# Editing a helical minibinder against a glutathione transferase

The target is a glutathione transferase from Triparma, possibly a single domain of it: MNPRKEFEKLKATDVFYNRLCSAEANSFENVAFFVAGVLSATFMKVDPQLITEYCGFWIAMRLLHTVTFISAWGNVGVAIAAVRTASYVFAAAAASSLVLFAAQASS

The starting binder has 89 residues: MLLEAIFKLLFALFNGGSPKEIIKVLRELLEAMPEVKDELKRRAKYNRHAAFFAIRELQYLQFVIQILMAILKKQEEEEEEEEEERRRR

Modelled complex:
Amino acid sequence: MNPRKEFEKLKATDVFYNRLCSAEANSFENVAFFVAGVLSATFMKVDPQLITEYCGFWIAMRLLHTVTFISAWGNVGVAIAAVRTASYVFAAAAASSLVLFAAQASS
Amino acid sequence: MLLEAIFKLLFALFNGGSPKEIIKVLRELLEAMPEVKDELKRRAKYNRHAAFFAIRELQYLQFVIQILMAILKKQEEEEEEEEEERRRR
């Protein structure tokens, strides 16, 4: 039995489904984290303009992520995959920044 | 259509758009969502899991868009109340 060959088979077969399953799990967590950040920033009286800018940017990046997913329909070229990854990272950065602003206001 | 709305949103945000302008773009985004969801439902025949993932992502986005619109509408109301107070003085 060759575990390396069996592992490579599983890895290749699972790439699409693993990517999709990971995206599903992360989507709920990302939304929950971001909504918590927005509510925290609002409660801590963070500048409403900052809230609007970071929330709007998050929405734009998540939309871009969804549009590139729809355009690729499960198969991606390198350029579309790069845009998907970048949009995800920028959305996460915006969410983290908003949470940080709320934490700073509370101290 | 969604891509155009993304550009409009980013443009309004980076140029310091008013809450009213940003609400208008957000409303346009919400109005575009049903057609995209219907197309995704038609695509579900070919890949049900991927189609429902995309539909669910759009539903999450609609929820967050509505939250931002509520925040912006509250900002507009507060600005109007402050202007009325200044006029009475």

The site is a largely hydrophobic, helical surface. Target Ile59, Ala60 and Leu63 form its middle, Phe69, Ile70 and Trp73 lie at one end, and Thr52 lies at the other. Target Glu24, Ser27 and Arg62 offer polar partners. The binder lays its third helix along this surface, supported by the other two.

All structures and binding outcomes here are predictions, with no measurements behind them. Each variant edits the parent, meaning the best binder so far.

## Variant 1

The edits are asparagine 47 to histidine in a loop and, in helix 3, alanine 50 to glutamate, leucine 61 to isoleucine and glutamine 75 to arginine. Asn47 and Ala50 rest on target Trp73, Leu61 covers target Ile59, Arg62 and Leu63, and Gln75 only grazes the target.

Computed binding goes up, and this variant becomes the parent. His47 hydrogen-bonds to target Trp73, and Arg75 to target Gln49 and Thr52, while Ile61 gives up target Ile59. New polar anchors at both ends may explain the gain, though no edit is tested alone.

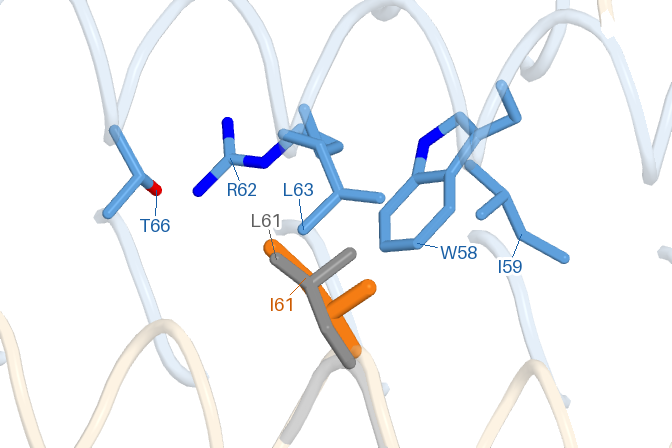
Leucine 61 (gray) to isoleucine (orange), with target Ile59, Arg62, Leu63 and their neighbours in blue. The close-ups each come from a single predicted structure, whose polar contacts are dashed; a bond that most other predictions lack is treated as absent in the text.

## Variant 2

This variant changes leucine 40 to lysine, leucines 68 and 72 to phenylalanine, and arginine 75 to aspartate. Leu40, in helix 2, touches target Ile70 and Trp73. The others gather around target Thr52.

Computed binding drops sharply, and no reliable complex emerges. Plausibly the rings crowd the surface, lysine puts charge on a hydrophobic patch, and aspartate cannot donate arginine's hydrogen bonds.

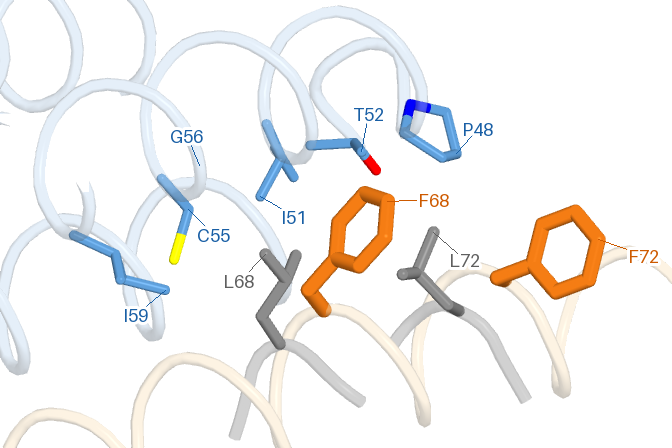
Leucines 68 and 72 to phenylalanine, overlaid on the parent's pose near target Thr52, Cys55 and Ile59.

## Variant 3

Early in helix 3, the edits are alanine 51 to proline and phenylalanine 53 to serine. Ala51 meets target Trp73, and Phe53 lies against target Ala23 and Phe69.

The pair sends computed binding down. Pro51 still meets the tryptophan, but Ser53 has no lasting partner. Losing the ring probably costs packing, and proline, which lacks a backbone amide hydrogen, may strain the helix.

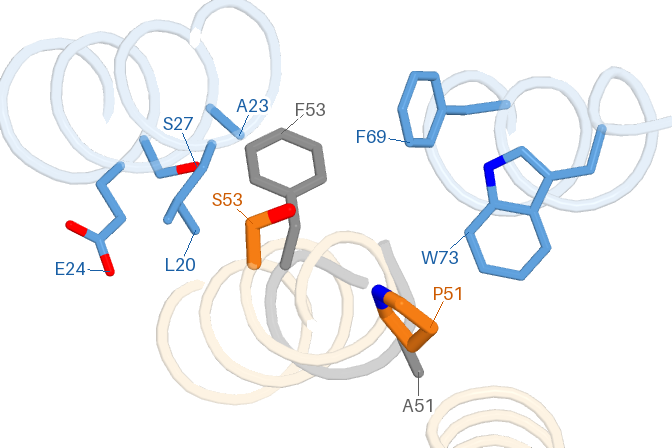
Phenylalanine 53 to serine and alanine 51 to proline, with target Ala23, Phe69 and Trp73.

## Variant 4

Phenylalanine 53 to histidine comes with valine 64 to alanine. Phe53 touches target Ala23 and Phe69, while Val64, further along helix 3, faces target Phe34, Trp58 and Ile59.

Computed binding rises, and both edits are carried forward. His53 keeps the old partners and adds target Glu24, and Ala64 retains valine's. A polar ring may suit the nearby acid, and a smaller residue may sit more easily against the aromatics. Either edit could be responsible.

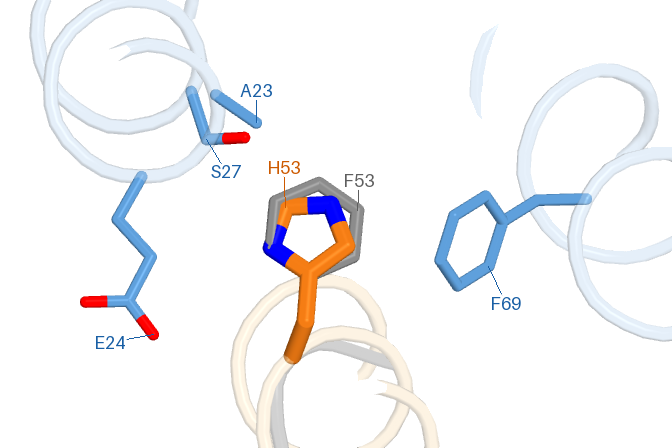
Phenylalanine 53 to histidine, beside target Ala23, Glu24 and Phe69.

## Variant 5

The edits are isoleucine 6 to valine, leucine 9 to methionine, isoleucine 22 to phenylalanine and arginine 56 to leucine. In helix 1, Ile6 and Leu9 share target Ala60. Ile22 skims target Thr52, and Arg56 forms a salt bridge with target Glu24.

Here computed binding goes down. Phe22 settles on target Thr52, but Val6 and Met9 both miss target Ala60, and Leu56 cannot pair with a charge. Those losses seem to outweigh the added packing.

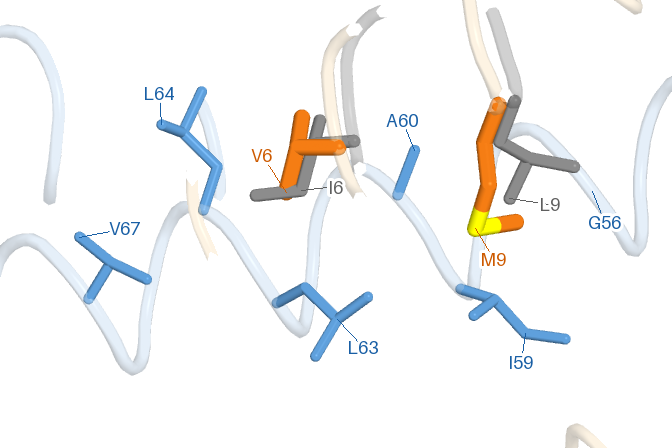
Isoleucine 6 to valine and leucine 9 to methionine, with target Ile59, Ala60 and Leu63.

## Variant 6

Leucine 10 to phenylalanine is paired with glutamate 50 to glycine. Leu10 nestles among target Phe57, Ala60 and Met61, and Glu50 touches target Phe16, Phe69 and Trp73.

Computed binding falls. Phe10 retains only target Phe57, Gly50 makes little contact, and binder His47 loses its hydrogen bond. The flat ring may fit less well than branched leucine, while glycine removes surface and may loosen the start of helix 3.

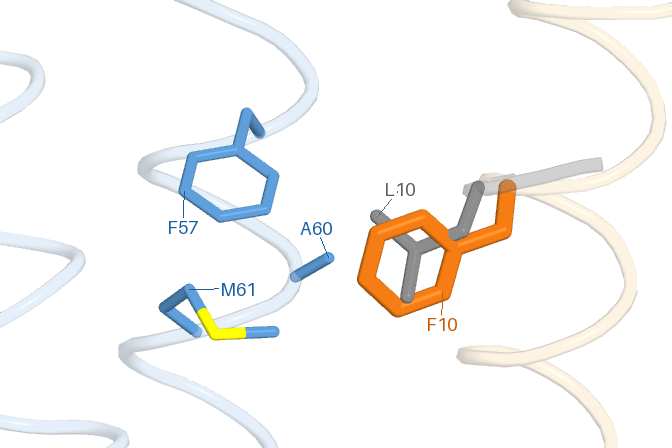
Leucine 10 to phenylalanine, with target Phe57, Ala60 and Met61.

## Variant 7

Next come leucine 9 to isoleucine and arginine 56 to asparagine. Leu9 spans target Gly56, Ile59 and Ala60, and Arg56 pairs with target Glu24.

The result is lower computed binding. Ile9 reaches only target Gly56, and Asn56 replaces the salt bridge with a neutral hydrogen bond. Isoleucine branches closer to the backbone than leucine, so it may cover this patch poorly despite being equally large.

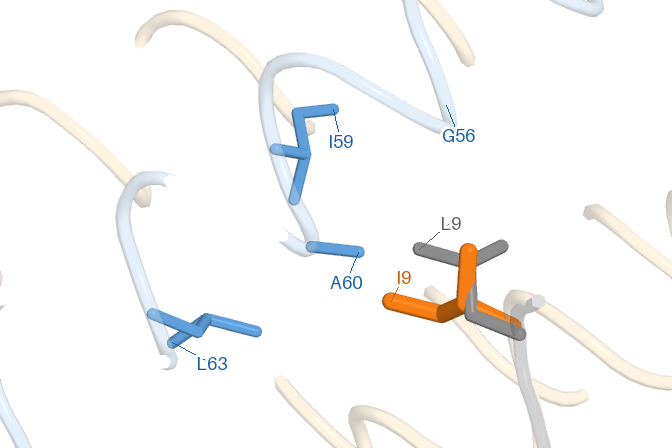
Leucine 9 to isoleucine, facing target Gly56, Ile59 and Ala60.

## Variant 8

The edits are methionine 1 to glycine at the chain's tip and leucine 26 to glutamate in helix 2. Neither old residue touches the target consistently.

Computed binding goes up, making this the new parent. Gly1 remains uninvolved and Glu26 just brushes target Ile59. Elsewhere, binder Met33 and Arg43 gain contact with target Leu63 and Trp73, respectively. Helix 2 may settle differently, but the edited residues' own contacts do not explain the gain.

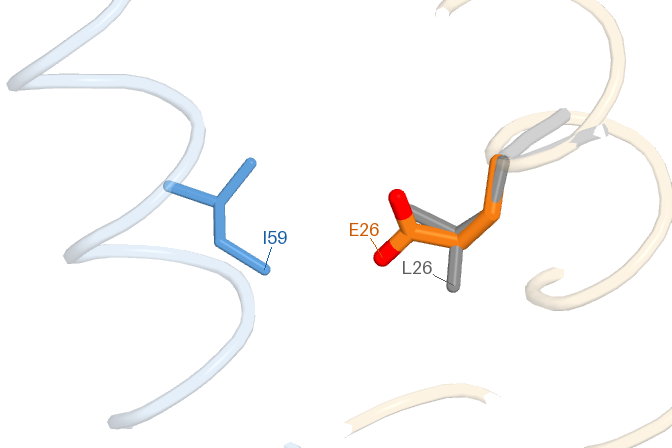
Leucine 26 to glutamate, near target Ile59.

## Variant 9

Helix 3 takes histidine 49 to glutamine, leucine 58 to glutamine, phenylalanine 63 to tyrosine and alanine 64 to leucine. In that order, the old residues touch target Leu20, Thr66, Val35 and the cluster of Phe34, Trp58 and Ile59.

A steep fall in computed binding follows, leaving the binder's placement uncertain. Leu64 may overfill its space, and Gln58 may disrupt hydrophobic packing.

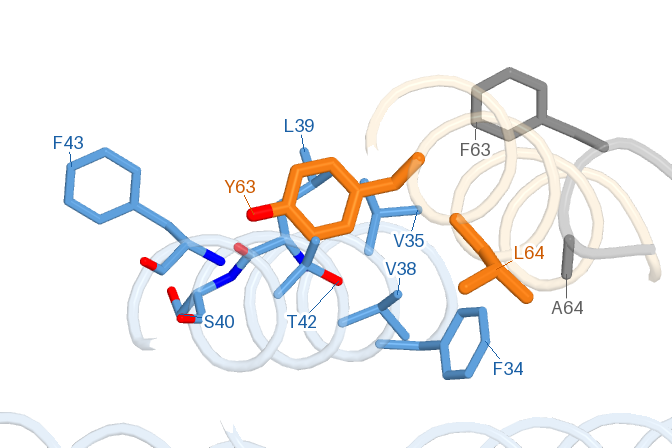
Alanine 64 to leucine and phenylalanine 63 to tyrosine, overlaid on the parent's pose near target Phe34, Val35 and Val38.

## Variant 10

Arginine 56 to lysine accompanies leucine 68 to arginine. Arg56 bridges to target Glu24, and Leu68 lies on target Thr52, Cys55 and Ile59.

Computed binding goes down. Lys56 keeps the positive charge yet loses the bridge. Arg68 hydrogen-bonds to the backbone of target Thr52 but leaves target Ile59. Charge alone apparently cannot stand in for arginine's reach and shape at 56, and a new hydrogen bond need not repay lost packing.

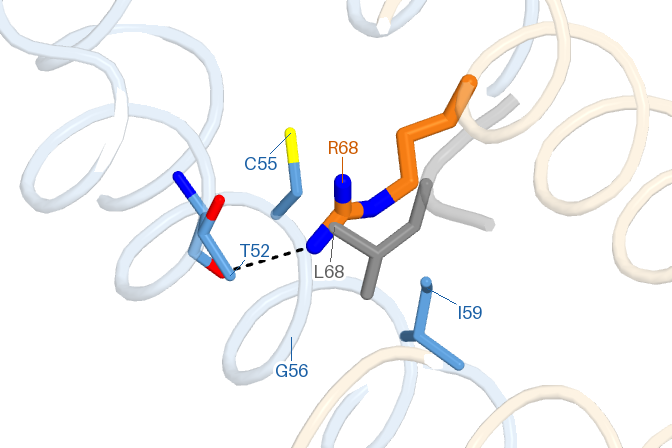
Leucine 68 to arginine, with target Thr52, Cys55 and Ile59.

## Variant 11

This variant combines leucine 13 to glutamine with glutamate 57 to tryptophan. Leu13 covers target Gly56. Glu57, within helix 3, hydrogen-bonds to target Ser27 and forms a salt bridge with target Arg62.

Computed binding plunges, with no dependable bound arrangement. Tryptophan probably crowds the polar site and leaves the target's arginine unpaired, although Gln13 could also contribute.

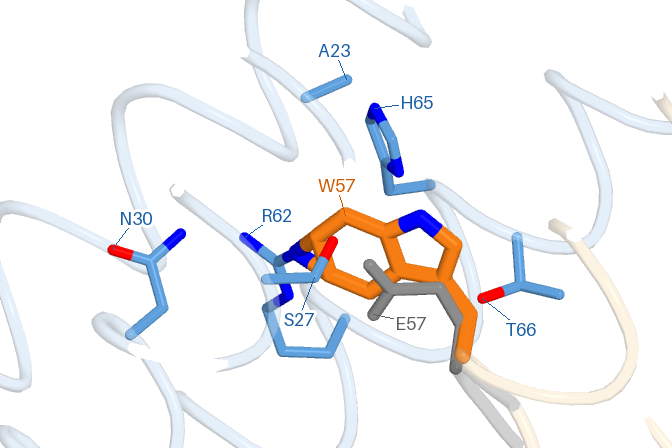
Glutamate 57 to tryptophan, among target Ser27, Arg62 and Thr66.

## Variant 12

The edits are histidine 49 to phenylalanine and leucine 68 to lysine. His49 touches target Leu20, and Leu68 touches target Thr52, Cys55 and Ile59.

Together they lower computed binding. Phe49 adds target Phe16 and Arg19, while Lys68 trades target Thr52 and Ile59 for Phe34 and Val38. Placing a charge among hydrophobic groups may cost more than the ring gains.

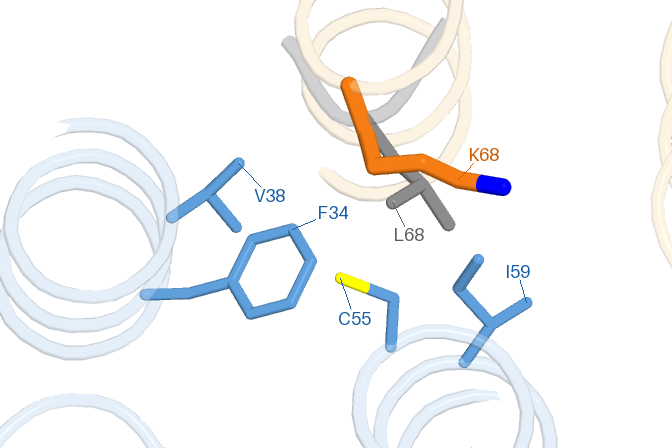
Leucine 68 to lysine, with the parent overlaid on the variant's pose near target Phe34, Val38, Cys55 and Ile59.

## Variant 13

Leucines 3 and 29 to phenylalanine join glutamate 57 to aspartate and alanine 64 to glycine. Leu3 grazes target Leu64, Leu29 meets target Leu63, Glu57 engages target Ser27 and Arg62, and Ala64 faces target Phe34, Trp58 and Ile59.

Computed binding goes far down. Asp57 keeps the polar bonds but loses target Thr66, Gly64 scarcely reaches its partners, and helix 1 rearranges its contacts. The shorter residues may leave gaps while the new rings displace their neighbours.

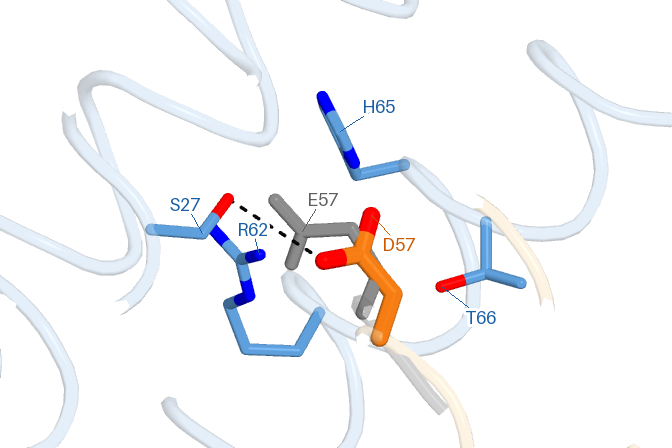
Glutamate 57 to aspartate, with target Ser27, Arg62 and Thr66.

## Variant 14

Arginine 56 to glutamine comes with isoleucine 65 to threonine. Both sit in helix 3, where Arg56 pairs with target Glu24 and Ile65 presses against target Ile59.

The drop in computed binding is large. Gln56 finds no stable partner, and Thr65 hardly reaches target Ile59. Losing a salt bridge and central hydrophobic cover together is the likely cause.

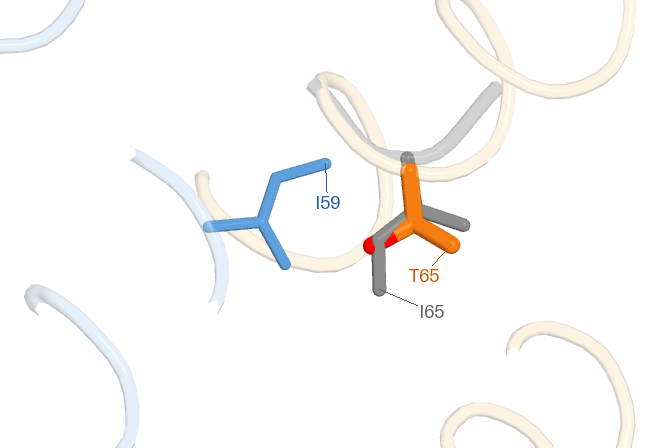
Isoleucine 65 to threonine, beside target Ile59.

## Variant 15

Here the edits are alanine 51 to tryptophan and isoleucine 61 to tyrosine. Ala51 abuts target Trp73, and Ile61 sits against target Arg62 and Leu63.

Computed binding falls heavily, and the binder cannot be placed with confidence. Both positions already meet the target with smaller side chains, so large rings probably hold the surfaces apart.

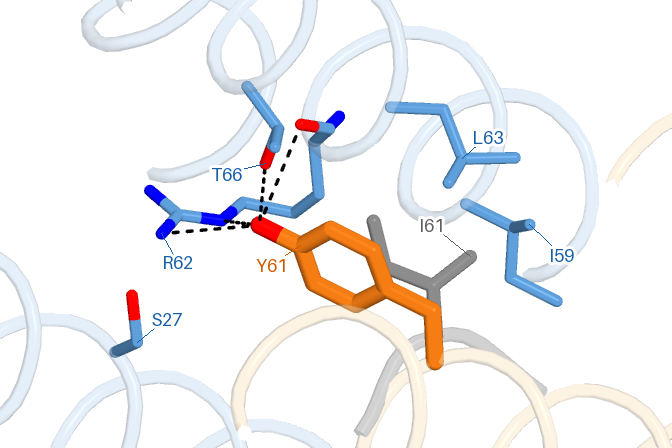
Isoleucine 61 to tyrosine, with target Ile59, Arg62 and Leu63.

## Variant 16

The edits are leucines 10 and 40 to tyrosine, glutamate 26 to arginine and isoleucine 67 to threonine. Leu10 touches target Phe57, Ala60 and Met61, and Leu40 touches target Ile70 and Trp73. Glu26 skims target Ile59, while Ile67 meets target Val35.

This combination takes computed binding far down and gives no trustworthy pose. Adding hydroxyl groups at hydrophobic contacts may be costly, but the charge reversal could matter too.

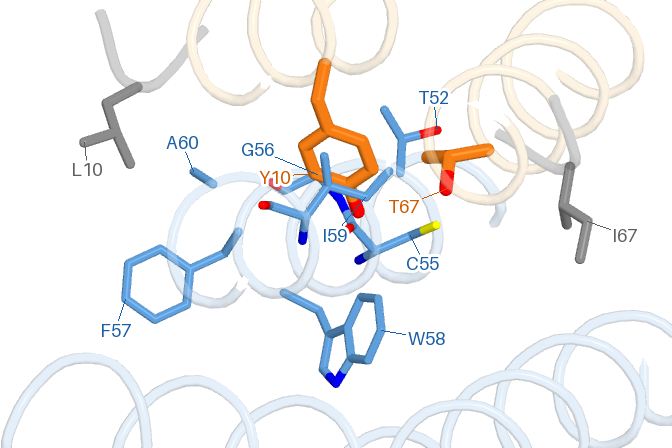
Leucine 10 to tyrosine and isoleucine 67 to threonine, overlaid on the parent's pose with target Phe57, Trp58 and Ala60.

## Variant 17

Alanine 64 to arginine is paired with leucine 68 to glutamine. One helical turn apart, the old residues share target Ile59, with Ala64 also touching target Phe34 and Trp58.

Computed binding declines steeply. Arg64 keeps only target Phe34, and Gln68 makes only glancing contact. This hydrophobic patch probably offers too little to compensate polar side chains for shedding water.

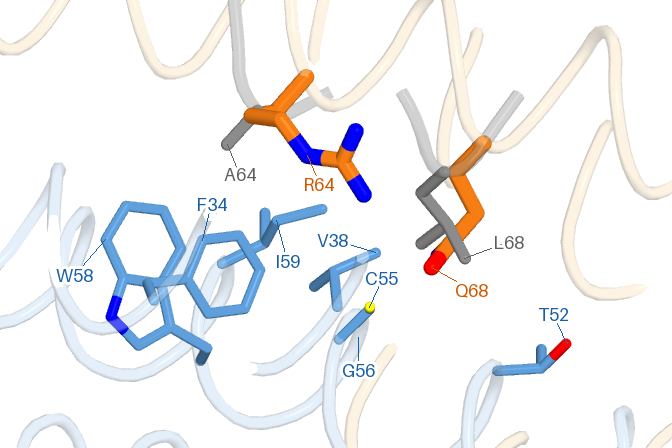
Alanine 64 to arginine and leucine 68 to glutamine, with target Phe34, Cys55, Trp58 and Ile59.

## The final design and what the target wants

The best design is variant 8, which also carries the edits of variants 1 and 4. Its computed binding is far above that of the start, and its predicted interface is confident.

Its sequence is: GLLEAIFKLLFALFNGGSPKEIIKVERELLEAMPEVKDELKRRAKYHRHEAFHAIRELQYIQFAIQILMAILKKREEEEEEEEEERRRR

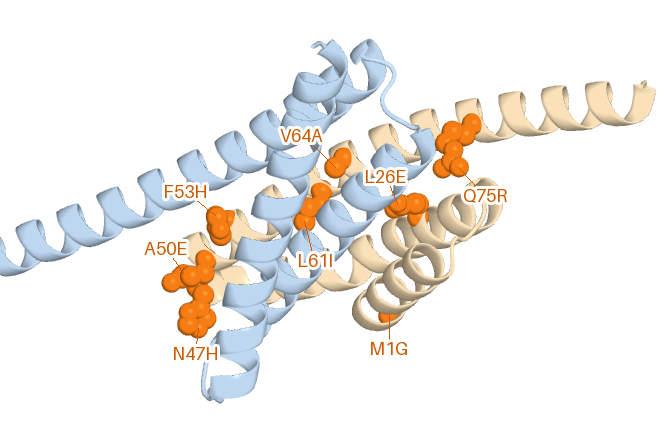
The final complex, with the target pale blue, the binder pale orange and side chains that differ from the start as orange spheres.

Because edits always come in groups, preferences at single positions are inferences. The predictions favor a closely fitted aliphatic centre: binder Leu9 and Leu10 around target Ala60, binder Ile61 against target Leu63, and binder Ile65 and Leu68 on target Ile59. Binder position 64 appears to need a small hydrophobic side chain, with alanine in the best design.

Around that centre, they favor polar groups with the reach to meet specific partners. Binder Arg56 pairs with target Glu24, binder Glu57 with target Ser27 and Arg62, binder His47 with target Trp73, and binder Arg75 with target Gln49 and Thr52. A ring such as histidine at binder position 53 maintains contact with target Ala23 and Phe69.

The predictions disfavor variants with large aromatics at binder positions 10, 51, 57, 61 or 68, polar residues at 65 or 68, and glycine or long side chains at 64. Even conservative swaps at 9, 56 and 57 accompany lower computed binding, suggesting that this surface selects for length and branching as well as charge and hydrophobicity.